Client: The target is an AraC/XylS-type helix-turn-helix protein from Paenibacillus flagellatus: MHLLVQELRPSAHRPSVADVFEAVKTHLEQEFAQDVKVRDLADKFAISATYLRRLFLQRLGMTPKHYLQQVRNEHACRYLTYTGMSMKDVARACGYADEFHFSKAFRRMNGRSPSDYRLHASAARSERMITAPTSGGPA

My starting minibinder is: SLIDGIEEYLGMDLSDPGPAEQSDKIDDWFDDNGIEPTEEQYAVMEQMDQVYMKMKKEMKAAKAAGDKKKMKKIEKKYGKKHKKLLKKFKKLLQ

Structure prediction before any mutation:
């Protein structure tokens, strides 16, 4: 419980604040599809939930929960753009409880449903294929 | 007020969930509403977190020793400390 809770000064024998931040950030990036609760995350790294929240706000300008949501959304957008996965399978692959929770979160973050996003991404890819062969044409 | 918004979100009095669930729900509410706690609110939140962490450590030791009498003392001691801090936190949410 003593890793970073009371220590503000770096030392040769203690993990730095940057080290703990990067470890937690990496954990979220690797385990985004799992059921992640902030309290459990804090416990795993032997820090307080309040400290974890403030650390992320200081380093990223967003909370651990918001960062997790961002990571999940980035993966969802790629699955919708580049695969034919069902909405059920996309939701599972990104750590959502079901299609309903996925659709709600996705609409909140992207301003459109997953189905609409996929359709728009498909149309954009088709238009680029039509215009891209004129070499040097930017997308 | 903030306390009214949090308790409406929870569907219960802020005191009703245990300390761990309470902490998670408070964080969720701040996140979902785009509200950052004040420095004074953060200070009390950290104090409540420290009480919880100390209680968990002592409880783990008492459970490993099978000392049910000590487990009850630990719950009473830290329950009292938590209630005092929660009361202070509720005032900061008014």
């Amino acid at each position: 419980m003593h890793l970073l809770v009371q220590e503000l000064r770096p030392s040769a024998h203690r993990p730095s604040v940057a080290d703990v931040f990067e470890a937690v950030k990496t954990h979220l990036e690797q385990e985004f599809a799992q059921d992640v609760k902030v309290r459990d995350l804090a416990d795993k790294f032997a820090i307080s939930a309040t400290y974890l929240r403030r650390l992320f706000l200081q380093r990223l300008g967003m909370t651990p929960k918001h960062y997790l949501q961002q990571v999940r959304n980035e993966h969802a957008c790629r699955y919708l753009t580049y695969t034919g996965m069902s909405m059920k399978d996309v939701a599972r692959a990104c750590g959502y409880a079901d299609e309903f929770h996925f659709s709600k979160a996705f609409r909140r973050m992207n301003g459109r449903s997953p189905s609409d996003y996929r359709l728009h991404a498909s149309a954009a890819r088709s238009e680029r294929m039509i215009t891209a062969p004129t070499s040097g044409g930017p997308a | 007020s903030l306390i009214d918004g949090i308790e409406e979100y929870l569907g219960m009095d802020l005191s009703d969930p245990g300390p761990a669930e309470q902490s998670d729900k408070i964080d969720d509410w701040f996140d979902d509403n785009g509200i950052e706690p004040t420095e004074e609110q953060y200070a009390v939140m950290e104090q409540m977190d420290q009480v919880y962490m100390k209680m968990k450590k002592e409880m783990k030791a008492a459970k490993a020793a099978g000392d049910k009498k000590k487990m009850k003392k630990i719950e009473k001691k830290y329950g009292k400390k938590h209630k005092k801090l929660l009361k202070k936190f509720k005032k900061l949410l008014q």

How does it sit?

Consultant: All structures and outcomes here are computed, with no experimental check. The binder docks through helices 2 and 3. Its Asp28, Asp31, Asp32 and Glu39 pair with the target's basic Lys65, Arg53 and Arg54. Binder Tyr42, Glu46, Asp49 and Met53 line the target's stretch from Ile47 to Arg54, while Tyr52 rests against target Arg39.

Client: Do S23Y and P37V enhance binding?

Consultant: No, predicted binding is greatly diminished. Binder Ser23 in helix 2 and Pro37 in a loop only graze target Ala49 and Arg53, yet the variant finds no reliable pose. Added bulk or a loosened loop might be responsible.

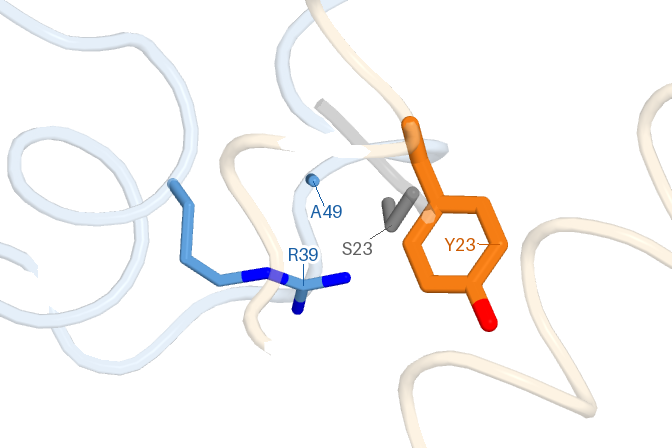
S23Y overlaid on the earlier pose near target Arg39 and Ala49, with the old side chain gray, the new orange and target residues blue. Dashes in these pictures mark polar contacts in a single prediction; the text follows the consensus of the predictions, so the two can differ.

Client: How does P19V bind compared with the start?

Consultant: More tightly, as modelled, so it becomes the current lead. Valine in helix 2 brushes target Arg39, where proline made no steady contact. The benefit may be indirect: binder Tyr9 now hydrogen-bonds to Arg39, and Ala20 and Glu21 meet target Lys37, although Asp32 loses its salt bridge.

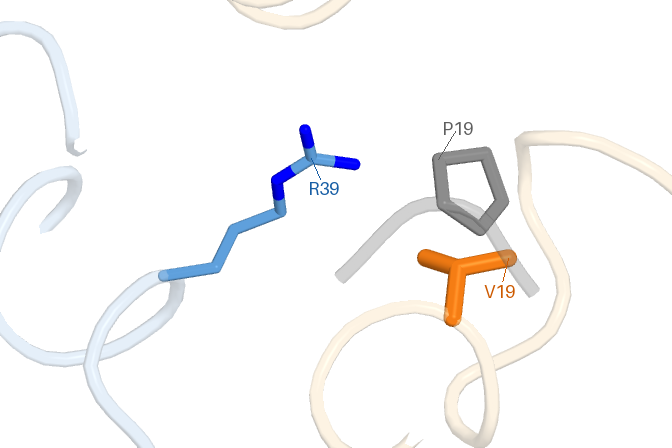
P19V near target Arg39, with the old binder overlaid on the new pose.

Client: How does L14V with D31N and E36G compare?

Consultant: It falls far short in predicted affinity, with no dependable pose. The binder's two loop residues hardly touch the target, but its Asp31 pairs with target Arg53 and hydrogen-bonds to Thr63. Losing that charge is a plausible cause, though not isolated here.

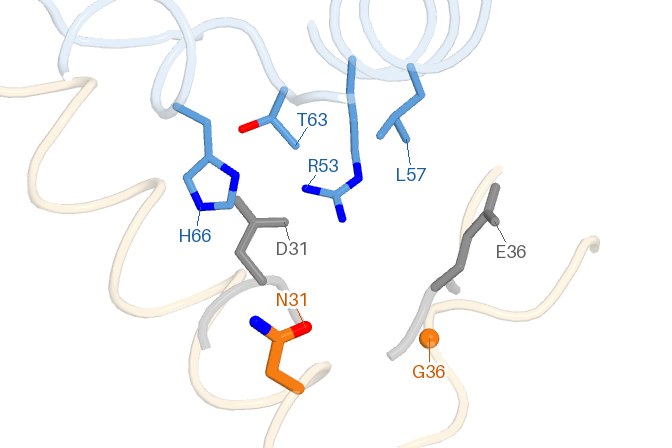
D31N and E36G overlaid on the earlier pose near target Arg53, Leu57, Thr63 and His66.

Client: Does D27Q tighten or loosen binding?

Consultant: It loosens it greatly, going by the prediction. This helix 2 position trades a salt bridge with target Arg53 for hydrogen bonds to Thr50 and Arg53. The pose shifts, and the binder's recently gained contacts with target Lys37 disappear.

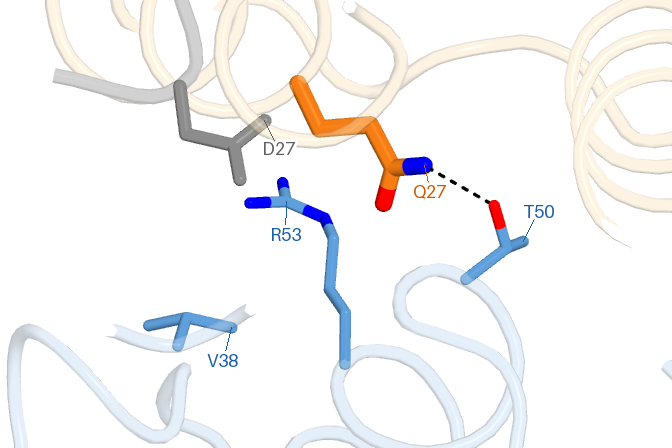
D27Q beside target Val38, Thr50 and Arg53.

Client: Is binding enhanced by Y52H?

Consultant: No, it is predicted to diminish. Histidine in helix 3 still lies against target Arg39 and adds a hydrogen bond, but binder Tyr9, Ala20 and Glu21 lose their contacts, perhaps outweighing that gain.

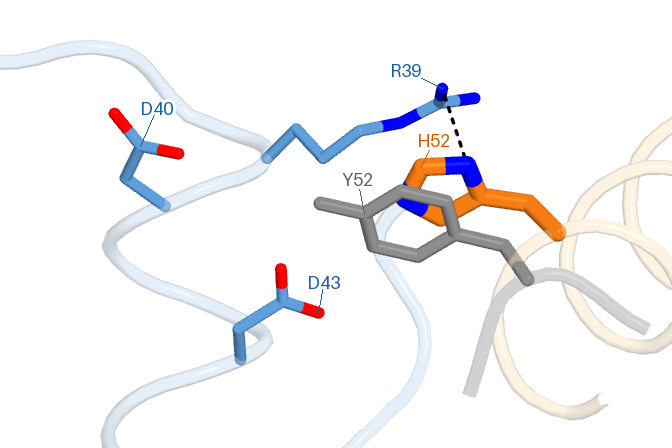
Y52H beside target Arg39, Asp40 and Asp43.

Client: Describe binding with Q22I, Y52R and H82F.

Consultant: It is modelled as tighter, and all three carry forward. Binder Arg52 keeps the contact with target Arg39, despite their like charges, and adds a salt bridge to Asp43. Binder Asp24 and Asp27 now pair with Arg39, possibly easing the repulsion. Ile22 and Phe82 make no steady target contact, but the credit cannot be divided.

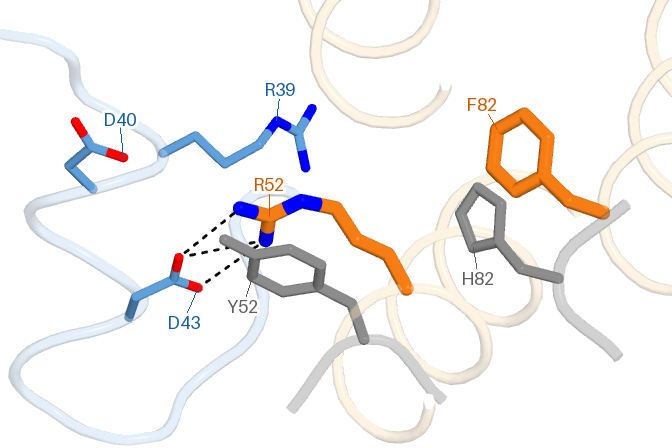
Y52R and H82F with target Arg39, Asp40 and Asp43.

Client: Where does E46R stand against the current lead?

Consultant: Far below it in predicted affinity, with no settled pose. Glu46 in binder helix 3 hydrogen-bonds to target Ser48. Arginine probably disrupts that bond and brings positive charge to an already basic face.

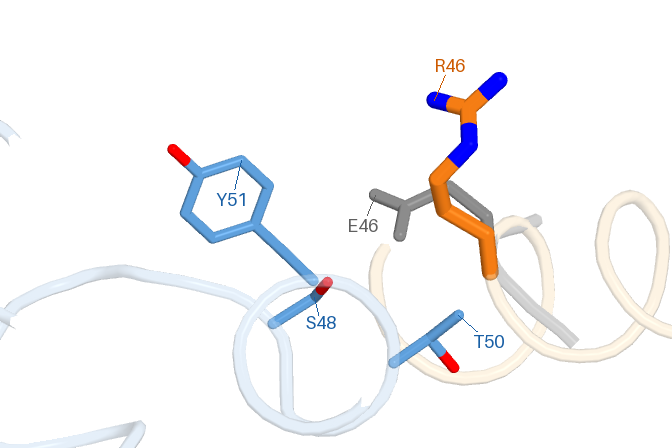
E46R overlaid on the earlier pose near target Ser48, Thr50 and Tyr51.

Client: Is binding tighter or looser with D27N and R52Y?

Consultant: Looser, by the look of the prediction. Binder position 27 loses its salt bridge to target Arg39, and position 52 its bridge to Asp43, though tyrosine still contacts Arg39. Either loss could matter.

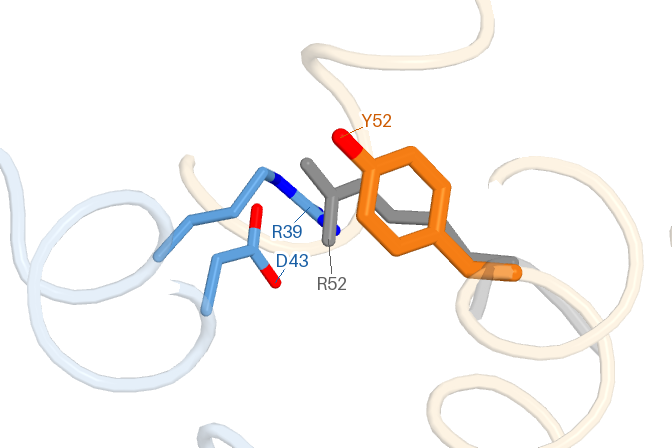
R52Y beside target Arg39 and Asp43.

Client: Does D31Q enhance binding?

Consultant: No, computed binding drops sharply, and no convincing pose emerges. Glutamine is longer and neutral, so this single change suggests that the pocket around target Arg53, Thr63 and Lys65 needs aspartate's charge, its short reach, or both.

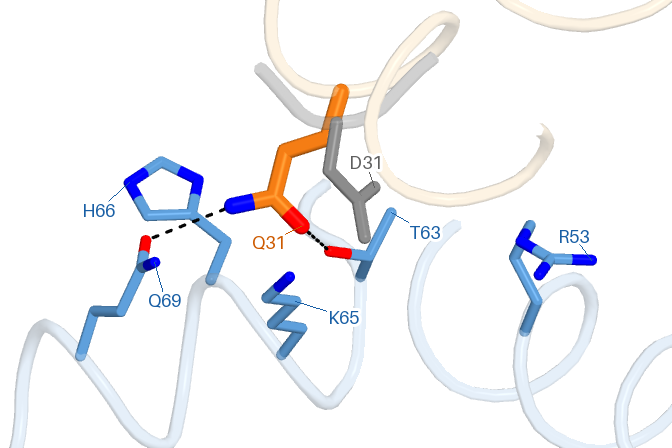
D31Q near target Arg53, Thr63, Lys65, His66 and Gln69.

Client: How does D27G with M45L bind?

Consultant: Much more weakly, as predicted. Glycine removes the binder's Asp27 bridge to target Arg39 and may destabilize helix 2. Leucine in helix 3 only skims target Thr50, as methionine does here. Binder Asp31 also loses its hydrogen bond to target Thr63.

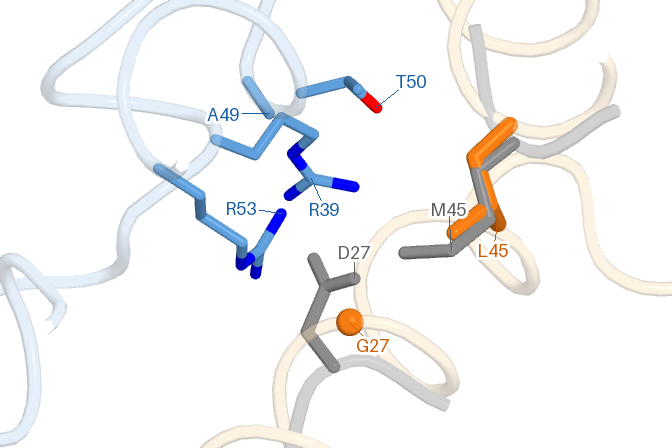
D27G and M45L near target Arg39, Ala49, Thr50 and Arg53.

Client: How does P17K with D27Q compare?

Consultant: It outperforms the current lead in predicted affinity and replaces it. Binder Gln27 exchanges the salt bridge with target Arg39 for hydrogen bonds to Thr50 and Arg53, while Ala20 and Asp24 settle against Arg39. Lys17, in helix 2, has no steady target contact. D27Q alone did badly earlier, so either Lys17 or the intervening changes apparently make the difference.

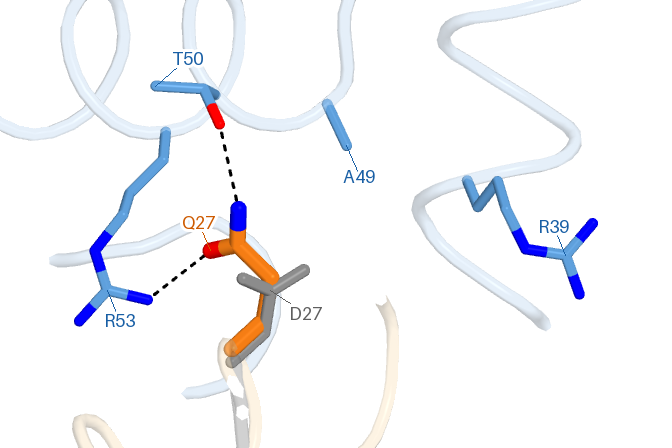
D27Q among target Arg39, Ala49, Thr50 and Arg53.

Client: Do P37Q and M45L tighten or loosen things?

Consultant: Predicted binding loosens greatly. Binder Gln37 remains peripheral, and Leu45 meets target Thr50 as methionine does. Elsewhere, binder Asp31 loses contacts with target Thr63 and His66, and Tyr42 slips off Arg53, suggesting an indirect disturbance.

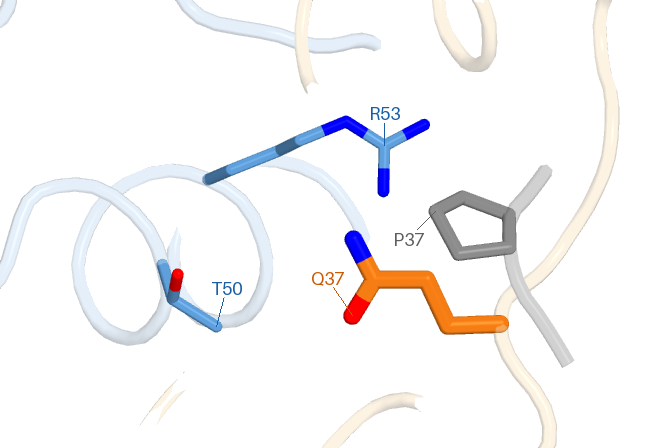
P37Q near target Thr50 and Arg53.

Client: Is binding enhanced by F30D, E36L and E46D?

Consultant: No, it is expected to be far weaker, and no reliable pose appears. Binder Phe30 and Glu36 scarcely reach the target, though the phenylalanine may support the fold. Aspartate at 46 may be too short for the hydrogen bond to target Ser48.

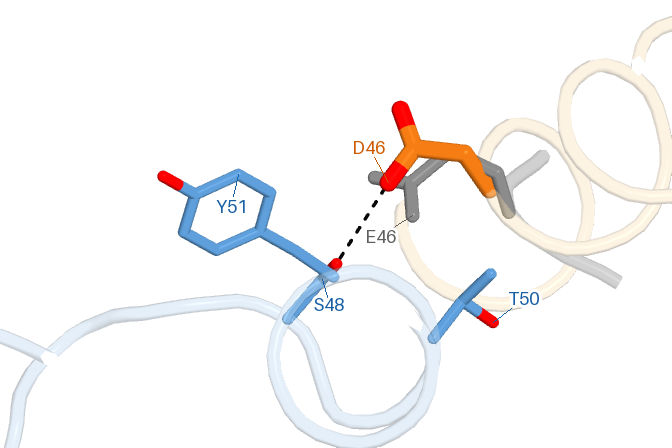
E46D near target Ser48, Thr50 and Tyr51.

Client: Describe binding with E46P, D49W and K56M.

Consultant: It is modelled as much weaker, without a dependable pose. These remove the binder side chains that hydrogen-bond to target Ser48 and Thr50 and pair with Asp43. Proline may also kink helix 3.

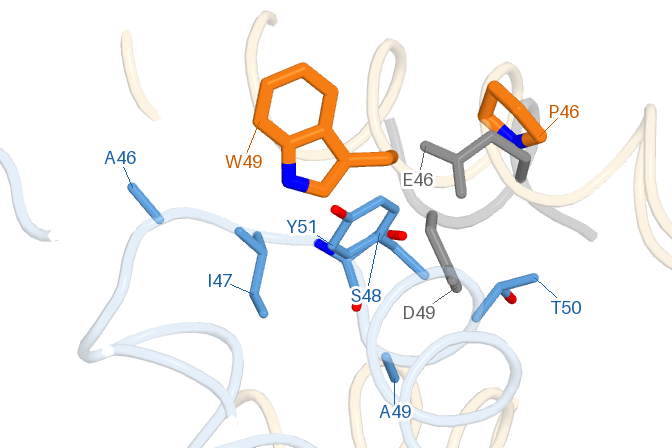
D49W and E46P overlaid on the earlier pose along target Ala46 through Tyr51.

Client: How does D31W compare?

Consultant: Its predicted affinity falls far short. Tryptophan lies across target Thr63, Lys65, His66 and Gln69, but forfeits aspartate's hydrogen bonds and its salt bridge to Arg53. Extra surface apparently cannot replace that polar anchoring.

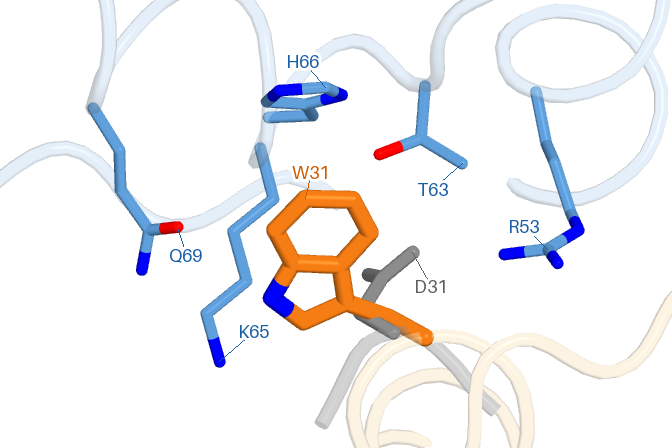
D31W against target Arg53, Thr63, Lys65, His66 and Gln69.

Client: With Q27Y, D32Q and M45Q, is binding tightened or loosened?

Consultant: Loosened, the prediction suggests. Binder Tyr27 rests on target Ala49 instead of hydrogen-bonding to Thr50 and Arg53. Binder Gln32 gives up the bridge to target Lys65, and Gln45 makes only glancing contact with Thr50. Each could contribute.

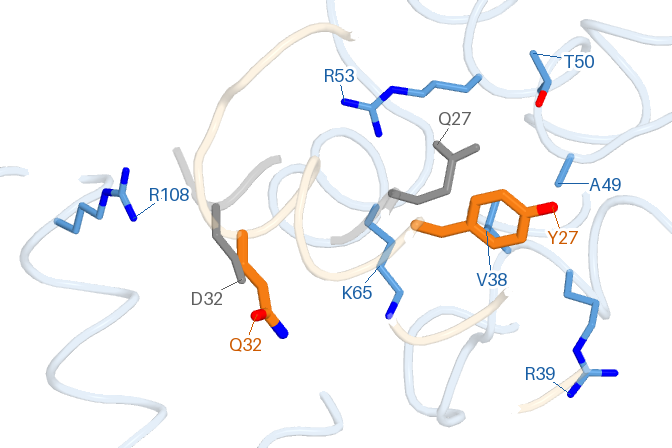
Q27Y and D32Q with target residues including Ala49, Thr50, Arg53 and Lys65.

Client: Do D32E and E39M enhance binding?

Consultant: No, computed binding is greatly diminished. The binder's salt bridges to target Lys65 and Arg54 both vanish, and Asp31 loses its hydrogen bonds. Glu32 keeps its charge yet loses its partner, so reach may matter too.

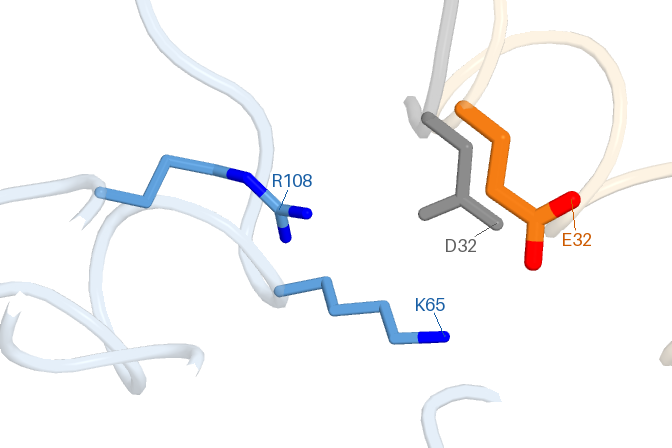
D32E near target Lys65 and Arg108.

Client: How does the design with A20S, F30H and K56L bind?

Consultant: Far more weakly, as modelled, with no settled pose. Leucine cannot keep the binder's Lys56 bridge to target Asp43. Serine alters the contact with target Arg39, and histidine might unsettle the fold, so the cause remains open.

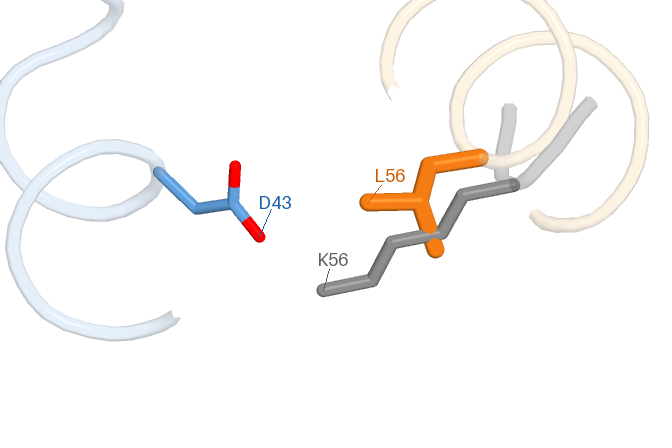
K56L near target Asp43.

Client: Which design is best overall?

Consultant: The one carrying P17K, P19V, Q22I, D27Q, Y52R and H82F. It has a confidently modelled interface and far better predicted binding than the start: SLIDGIEEYLGMDLSDKGVAEISDKIQDWFDDNGIEPTEEQYAVMEQMDQVRMKMKKEMKAAKAAGDKKKMKKIEKKYGKKFKKLLKKFKKLLQ

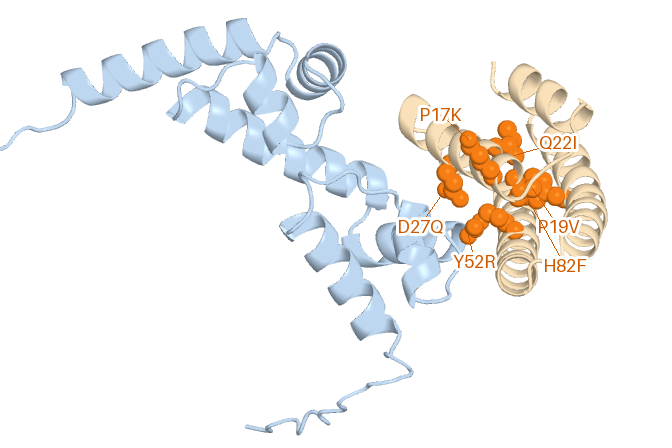
The final complex, with the target pale blue, the binder pale orange and changed side chains as orange spheres.

Client: What does this target want from a binder?

Consultant: The predictions favor acidic side chains facing its basic surface: binder Asp31 at target Arg53 and Thr63, Asp28 and Asp32 at Lys65, Glu39 at Arg54, and Asp24 at Arg39. The target's acidic Asp43 suits basic partners, Arg52 and Lys56.

Between these, the favored design hydrogen-bonds to target Ser48, Thr50 and Arg53 through Glu46, Asp49 and Gln27, although that glutamine's value depends on context. Binder Tyr42, Met45 and Met53 supply the packing.

The clearest things to avoid are a neutral or bulky residue at binder position 31 and a positive one at 46. Replacing Phe30, Pro37, Met45 or Lys56 also looks risky, though those changes only appear in combinations.